# Fitting a helical minibinder to PaaD

How do you grip a surface where greasy side chains sit among exposed backbone groups and positive charges? That is the problem at this site on PaaD, a subunit of ring-1,2-phenylacetyl-CoA epoxidase. Burying its leucines, prolines and aromatic rings can pay, but any polar group buried with them needs a partner in place of water.

Here is the target: MNGTIPPVARSAPPRSKPPAPRPVVPLRPARAVAEVRALVEALPDPELPMIGLGDLGVVRSVAPAADGVLEVEITPTYLGCPALPAIVSAIRDVLAASGHPGGRVRQVLSPPWTADRITAAGREKLAAHGIAPPVPAPAKANGPVPVALAAVPCPHCGSRATRRHSPFGPARCQSVLRCTACHELFPHLSAL

And here is our starting binder, 64 residues long: NELLELIEILLYEFSGYPEFRKEFYKQLKEYKKLKKEIGDKELVDQYIYHHFQKLYQKFLEFNQ

The two are predicted to dock like this:
Amino acid sequence: MNGTIPPVARSAPPRSKPPAPRPVVPLRPARAVAEVRALVEALPDPELPMIGLGDLGVVRSVAPAADGVLEVEITPTYLGCPALPAIVSAIRDVLAASGHPGGRVRQVLSPPWTADRITAAGREKLAAHGIAPPVPAPAKANGPVPVALAAVPCPHCGSRATRRHSPFGPARCQSVLRCTACHELFPHLSAL
Amino acid sequence: NELLELIEILLYEFSGYPEFRKEFYKQLKEYKKLKKEIGDKELVDQYIYHHFQKLYQKFLEFNQ
Repeated sequence: MNGTIPPVARSAPPRSKPPAPRPVVPLRPARAVAEVRALVEALPDPELPMIGLGDLGVVRSVAPAADGVLEVEITPTYLGCPALPAIVSAIRDVLAASGHPGGRVRQVLSPPWTADRITAAGREKLAAHGIAPPVPAPAKANGPVPVALAAVPCPHCGSRATRRHSPFGPARCQSVLRCTACHELFPHLSAL
Repeated sequence: NELLELIEILLYEFSGYPEFRKEFYKQLKEYKKLKKEIGDKELVDQYIYHHFQKLYQKFLEFNQ
């Protein structure tokens, strides 16, 4: 019969030395505002991945706010864009990777996004991927909206013999048209 | 006011058009969300008015 309880054994002891101090990792050099803007503008739209946020006209500004923190202002293409959280997250990742980890993203409501914000390069990329870009509304005074005068060219063959097919396409801001010359169905981004 | 008048028009015009009615109620849901998140209520109303006008314009293009 043991008269004395042995000392409680523990698992293997920890290493006897504290780890060496980690070298101070230099903060990533902050990119200039123009470089940050270019990186943000190059981010793809999750619903239209062939076009960057800059060419889609979603990026309104990239500038220091009054408190000196870099702020990215965006204007979404339509109400309730389900891609908006992904867009915000991607911009925050660019800000962090660019040396601006406290940078902010803000949705701007006024003025609202309009299709005129799509760049010429953006229109070309849309058309090259079979999406008819917005056609500018004709300027007409004193009359009903001349919807029939805004013929949309087919992105596949260039014909203006296009007809409405469905009011809603792959995304909320799109509709589907039909070309009666080449018989293709294609999505269309409306001007409004 | 103009927004309430437009909402009444859309409720009437979309009553026989399930796709437009569905989209309209989604946009109303986002309107309520923005009203809670953004303190400037008049700015939110102007923003929503713009989007409801766009939806109505699409309706006219496809149904008239």

All the structures and binding changes we discuss are computational predictions, with no laboratory measurement behind them.

The binder's second and third helices face the target's loops and neighboring strands. Each trial makes one or more script-chosen swaps in the binder and is compared with the running best, initially the starting design.

## Trial 1: Tyr47Trp/Phe62Lys

The predicted effect of Tyr47Trp/Phe62Lys is strongly negative. Beforehand, binder Tyr47 rests on target Leu109 and Pro112, while binder Phe62 lies against target Arg164, Ser166, Pro167 and Ser175. The variant cannot be placed reliably. A lysine near an arginine may be unwelcome, but the bulkier tryptophan could also be responsible.

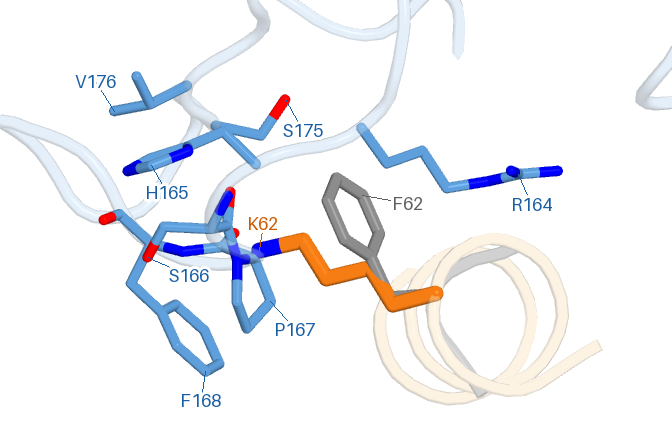
Phe62Lys, laid onto the earlier pose, with the old side chain gray, the new one orange, and target residues including Arg164, Pro167 and Ser175 blue. Here and below, any dashes link polar atoms that lie close in one sampled model; some don't hold up in repeat predictions, and the text doesn't count them.

## Trial 2: Phe20Ile

Phe20Ile underperforms badly in silico. The original ring meets target Pro167 and Phe168, and without it no dependable binding arrangement emerges. Flat aromatic faces pair well with proline and with other rings, a fit that branched isoleucine probably cannot reproduce.

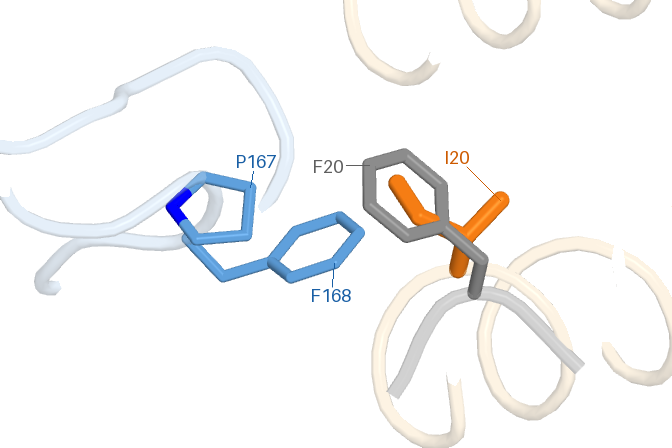
Phe20Ile, laid onto the earlier pose, beside target Pro167 and Phe168.

## Trial 3: Glu19Gln

For Glu19Gln, the predicted effect is negative. The glutamate leans on target Phe168, whereas the variant's placement is uncertain. Glutamine keeps the size and removes the charge, so we might suspect electrostatics, though that contact does not explain the loss.

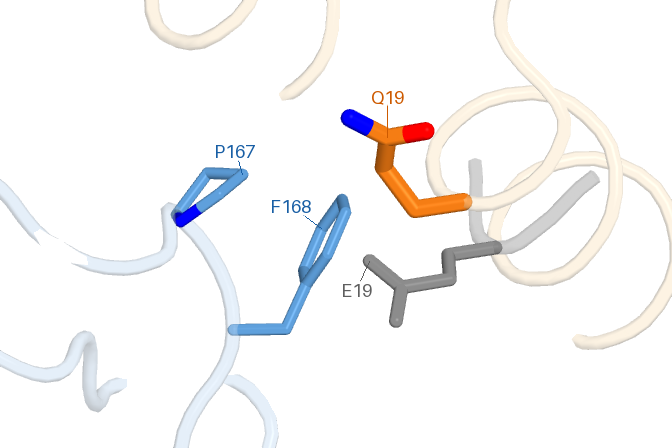
Glu19Gln beside target Pro167 and Phe168.

## Trial 4: Leu34Tyr/Gln57Ser/Lys58Arg

Together, Leu34Tyr/Gln57Ser/Lys58Arg underperform in silico. In the running best, binder Leu34 grazes target Leu79, and binder Gln57 meets target Leu192. Binder Lys58 lies along target Pro167 and Phe168, hydrogen bonding to the proline's backbone. The variant has no trustworthy pose, so we cannot tell which contact suffers.

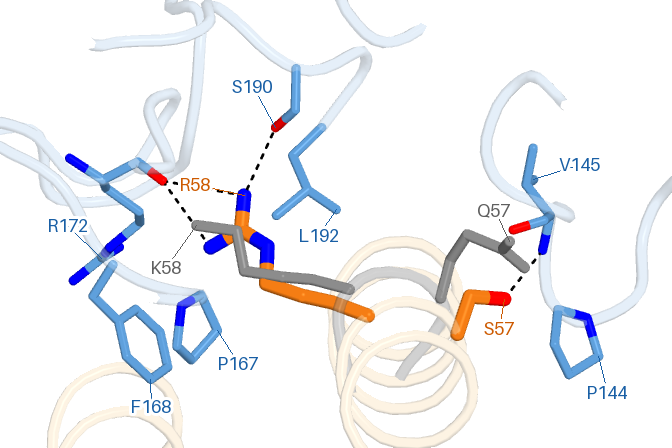
Lys58Arg and Gln57Ser, with target residues including Pro167, Phe168 and Leu192.

## Trial 5: Glu30Phe

Glu30Phe has a roughly neutral predicted effect and is not kept. Both side chains touch target Leu79 and Gly80. The ring finds no new partner, suggesting that extra hydrophobic surface buys little here.

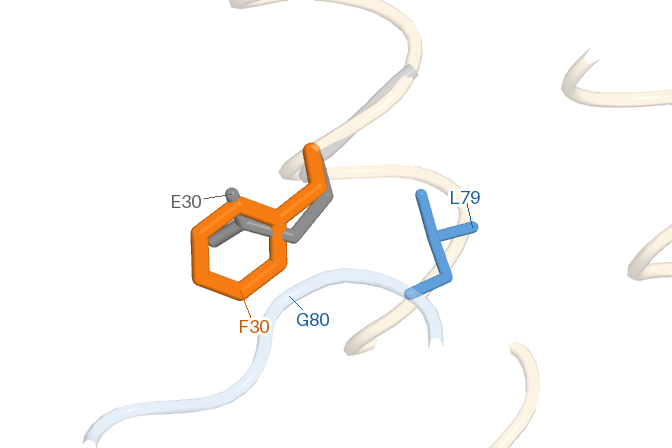
Glu30Phe beside target Leu79 and Gly80.

## Trial 6: Glu23Met/Glu30Ala/Lys58Ala

With Glu23Met/Glu30Ala/Lys58Ala, the predicted effect is negative. Binder Met23 still touches target Phe168 and Arg172, but cannot make glutamate's salt bridge to that arginine. Binder Ala30 keeps target Leu79 and loses Gly80. Binder Ala58 touches target Leu192, giving up Pro167, Phe168 and the backbone hydrogen bond. The lost polar pairings are plausible causes, though we cannot separate them.

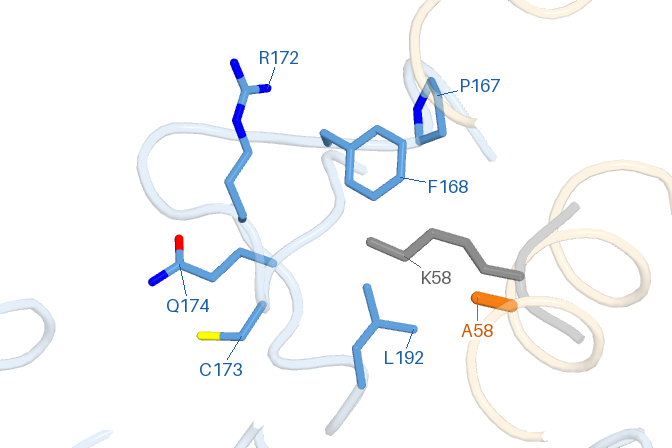
Lys58Ala, with target residues including Pro167, Phe168 and Leu192.

## Trial 7: Glu30Asn/Tyr47Gln/Phe62Leu

In silico, Glu30Asn/Tyr47Gln/Phe62Leu underperforms by a wide margin. No reliable complex forms in the prediction. The swaps shorten a side chain beside target Leu79 and remove the rings facing target Pro112 and Pro167. Losing those broad surfaces may matter, even with leucine keeping position 62 hydrophobic.

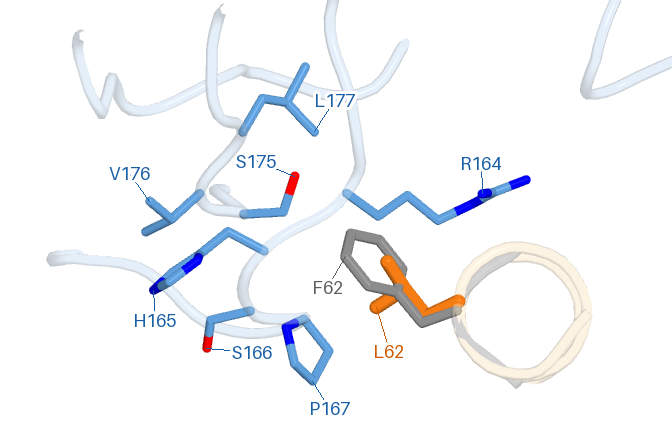
Phe62Leu, laid onto the earlier pose, near target Arg164, Ser166, Pro167 and Ser175.

## Trial 8: Glu37Gln/His51Gln

Glu37Gln/His51Gln comes out about level in silico, so the starting design stays. Binder position 37 has no lasting target contact either way. Binder His51 sits against target Tyr78 and Leu79, while glutamine only brushes Tyr78. Other contacts rearrange, including a new salt bridge from binder Glu30 to target Arg172, which may compensate.

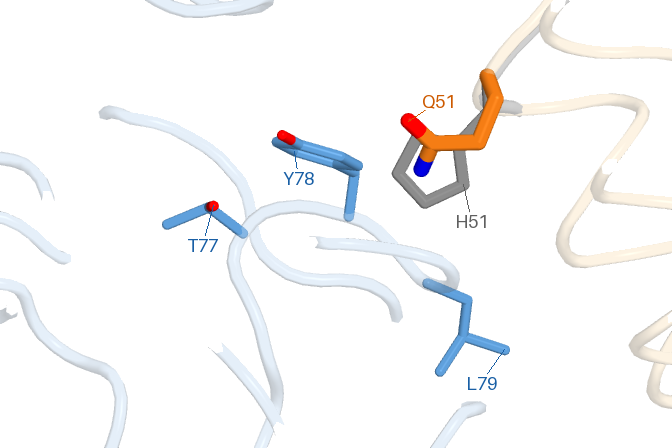
His51Gln beside target Thr77, Tyr78 and Leu79.

## Trial 9: Ile38Gln

Ile38Gln outperforms the starting design in silico and becomes the running best. This binder loop residue touches target Leu109 before and after, so the contacts leave the gain unexplained. Perhaps glutamine suits a partly exposed position, offering methylenes to the leucine and an amide to water.

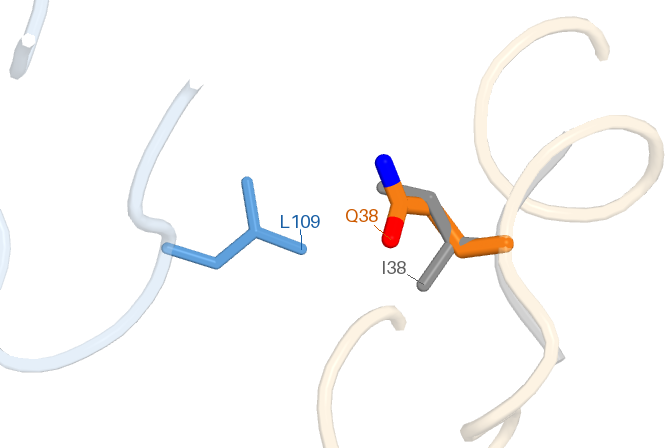
Ile38Gln beside target Leu109.

## Trial 10: Ile48Val/Glu61Trp

The predicted effect of Ile48Val/Glu61Trp is positive, and we carry both forward. On the third helix, binder Val48 preserves isoleucine's contact with target Leu79. Binder Glu61 touches target Leu149 and makes a backbone hydrogen bond to Arg164, whereas the tryptophan reaches target His188 and Leu192. Binder Lys58 also gains a hydrogen bond to target Ser175. The broad indole is an appealing explanation, but valine may contribute.

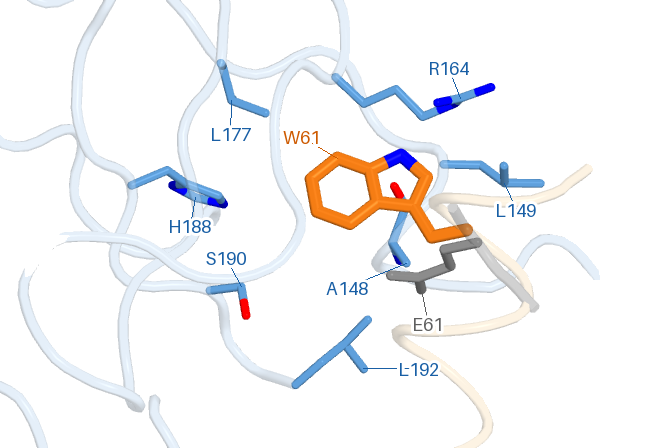
Glu61Trp, with target residues including Leu149, Arg164, His188 and Leu192.

## Trial 11: Lys26Arg/Phe62Ile

Lys26Arg/Phe62Ile has a large negative predicted effect. Binder Arg26 leaves a positive charge near target Arg172. Binder Ile62 touches target Pro167 and Phe168, abandoning Arg164, Ser166 and Ser175. The whole binder shifts, and its Phe20 loses its target partners. One reading is that the ring at 62 helps hold the interface in register.

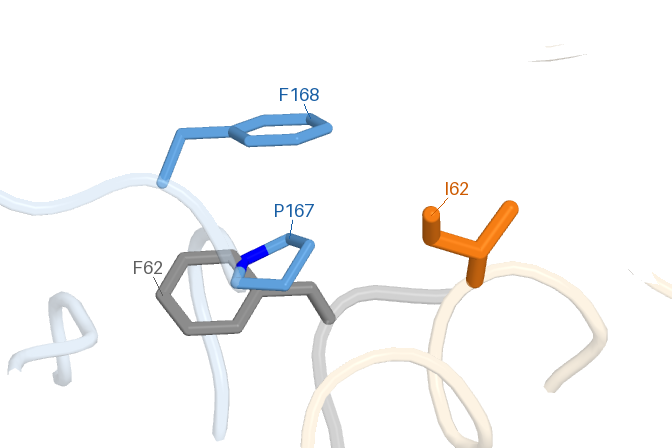
Phe62Ile beside target Pro167 and Phe168, with the old binder laid onto the new pose.

## Trial 12: Lys26Ile/His50Phe/Lys54Arg

Lys26Ile/His50Phe/Lys54Arg outperforms the running best in silico and takes its place. Binder Ile26 keeps contact with target Arg172 while removing a like charge. Binder Phe50 rests on target Pro112, as the histidine does. At binder position 54, lysine touches target Leu192; arginine keeps that, reaches Trp113, and hydrogen bonds to the backbones of target Thr77 and Ala191. Its guanidinium is well shaped for bridging carbonyls, although any of these swaps could drive the gain.

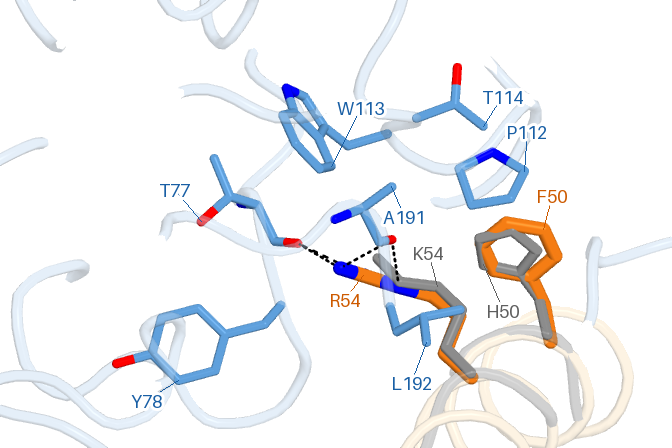
Lys54Arg and His50Phe, with target residues including Thr77, Pro112, Trp113 and Ala191.

## Trial 13: Leu43Lys/Gln53Arg/Phe62Pro

For Leu43Lys/Gln53Arg/Phe62Pro, the predicted effect is sharply negative. The variant's position is unresolved, so we reason from the old contacts. Binder Leu43 offers a hydrophobic partner to target Leu109, while binder Gln53 has no consistent partner. A charge at 43 may fit poorly, and proline at 62 both removes the aromatic ring and risks distorting the helix.

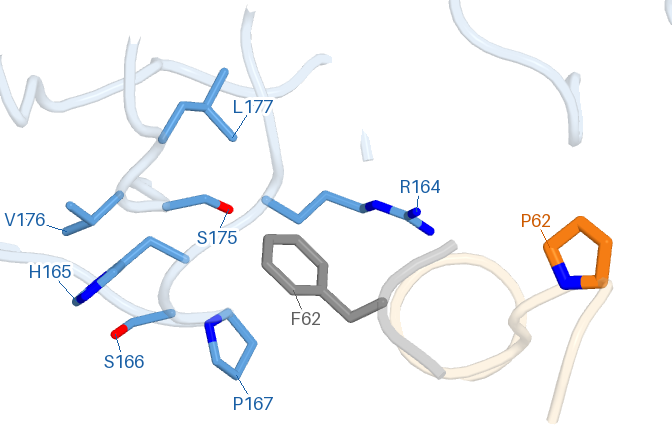
Phe62Pro, laid onto the earlier pose, near target Arg164, Ser166, Pro167 and Ser175.

## Trial 14: Phe20Leu/Leu34Val/Gln57Arg

Phe20Leu/Leu34Val/Gln57Arg underperforms in silico. Binder Leu20 keeps target Phe168 but loses Pro167, and binder position 34 remains marginal. Binder Arg57 adds target Val145 to its Leu192 contact. Meanwhile, the hydrogen bonds from binder Arg54 to target Ala191 and from binder Lys58 to target Ser175 disappear. The added contact apparently does not cover these losses.

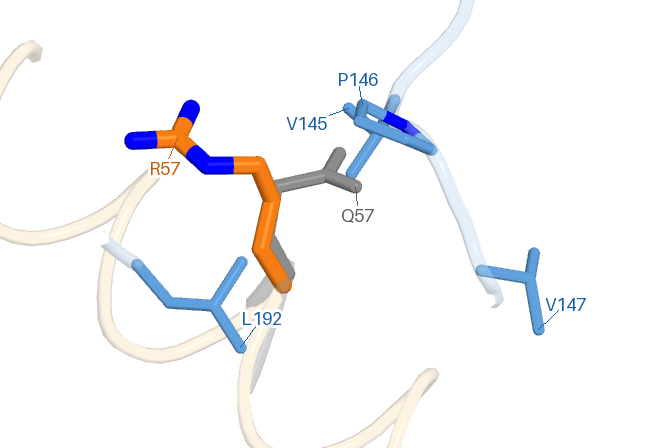
Gln57Arg beside target Val145, Pro146, Val147 and Leu192.

## Trial 15: Glu23Trp/Leu34Glu

With Glu23Trp/Leu34Glu, the binder underperforms heavily in silico. Its Trp23 touches target Tyr78 and Arg172, giving up the salt bridge and Phe168, while its Glu34 only skims the target. The pose moves, bringing binder Phe14 and Tyr17 against target Phe168. Replacing a paired charge with a bulky ring may force that rearrangement.

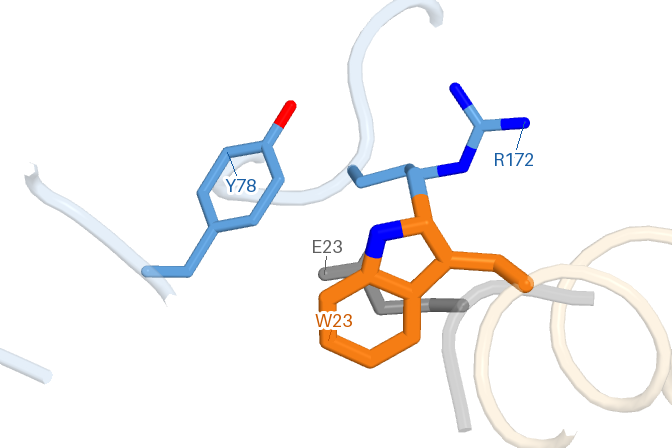
Glu23Trp beside target Tyr78 and Arg172, with the old binder laid onto the new pose.

## Trial 16: Glu19Asp

The predicted effect of Glu19Asp is about neutral, and glutamate stays. The shorter acid keeps target Phe168 and loses Pro167. Recall that glutamine underperforms here, albeit in an earlier design. Together, these results suggest that charge matters more than reach.

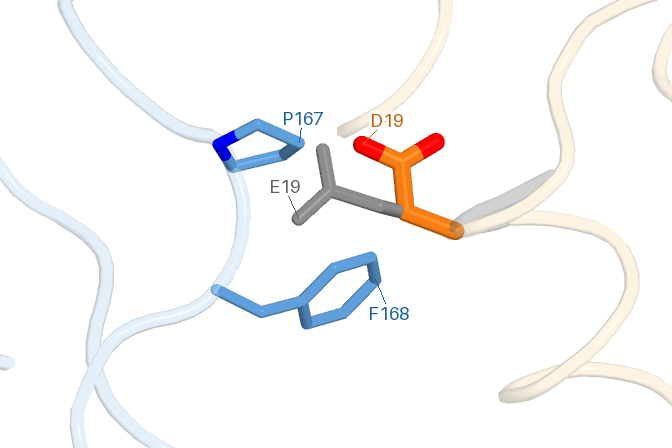
Glu19Asp beside target Pro167 and Phe168.

## Trial 17: Glu23Ile/Ile26Ala/Arg54Pro

Glu23Ile/Ile26Ala/Arg54Pro has a negative predicted effect. Binder Ile23 retains target Phe168 and Arg172 without the salt bridge, and binder Ala26 scarcely reaches that arginine. Binder Pro54 touches target Ala191 and Leu192 but loses the backbone hydrogen bonds and Trp113. Proline may also strain the helix, so there are several possible causes.

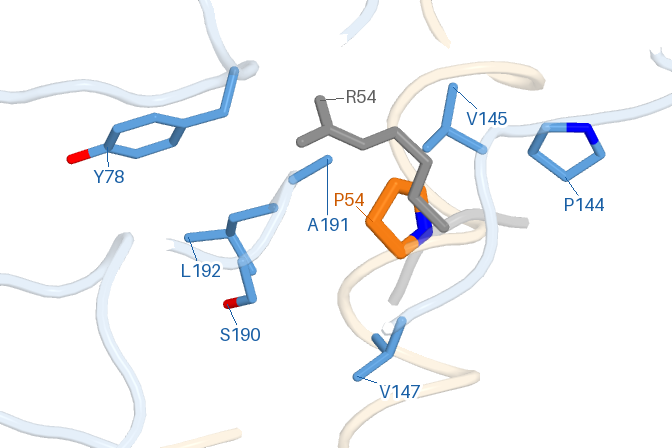
Arg54Pro, with target residues including Tyr78, Ala191 and Leu192.

## Lys26Ile/Ile38Gln/Ile48Val/His50Phe/Lys54Arg/Glu61Trp

The overall best is the design from trial 12, which also carries the swaps from trials 9 and 10. It far outperforms the start in silico, and its interface is predicted with confidence.

Here is its sequence: NELLELIEILLYEFSGYPEFRKEFYIQLKEYKKLKKEQGDKELVDQYVYFHFQRLYQKFLWFNQ

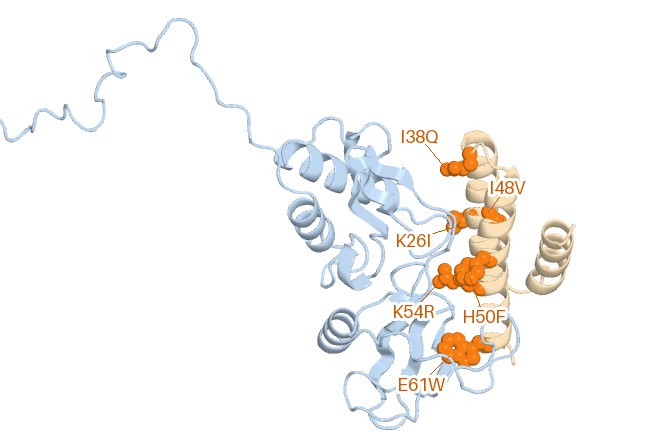
The final complex, with the target pale blue, the binder pale orange, and side chains that differ from the start as orange spheres.

## What this target wants

So what do the predictions favor? First, aromatic rings at binder positions 20 and 62, both against the patch around target Pro167. A lone swap supports Phe20 directly. Every replacement of Phe62 accompanies a large loss, though always alongside other swaps.

Second, they favor matched polar groups: binder Glu23 paired with target Arg172, an uncharged neighbor at 26, and an acid at 19. Binder Arg54 and Lys58 supply hydrogen bonds to the target's loop backbones. Except at 19, these preferences are inferred from combined swaps.

Third, the favored design covers hydrophobic patches, with binder Tyr47 and Phe50 on target Pro112, binder Val48 on target Leu79, and binder Trp61 by target His188 and Leu192. Yet greasier is not always better: position 30 gains nothing from phenylalanine, and loop position 38 prefers glutamine to isoleucine.

The predictions argue against trading the rings at 20 and 62 for aliphatic chains, giving up the salt bridge at 23 for hydrophobic bulk, or putting proline into the third helix.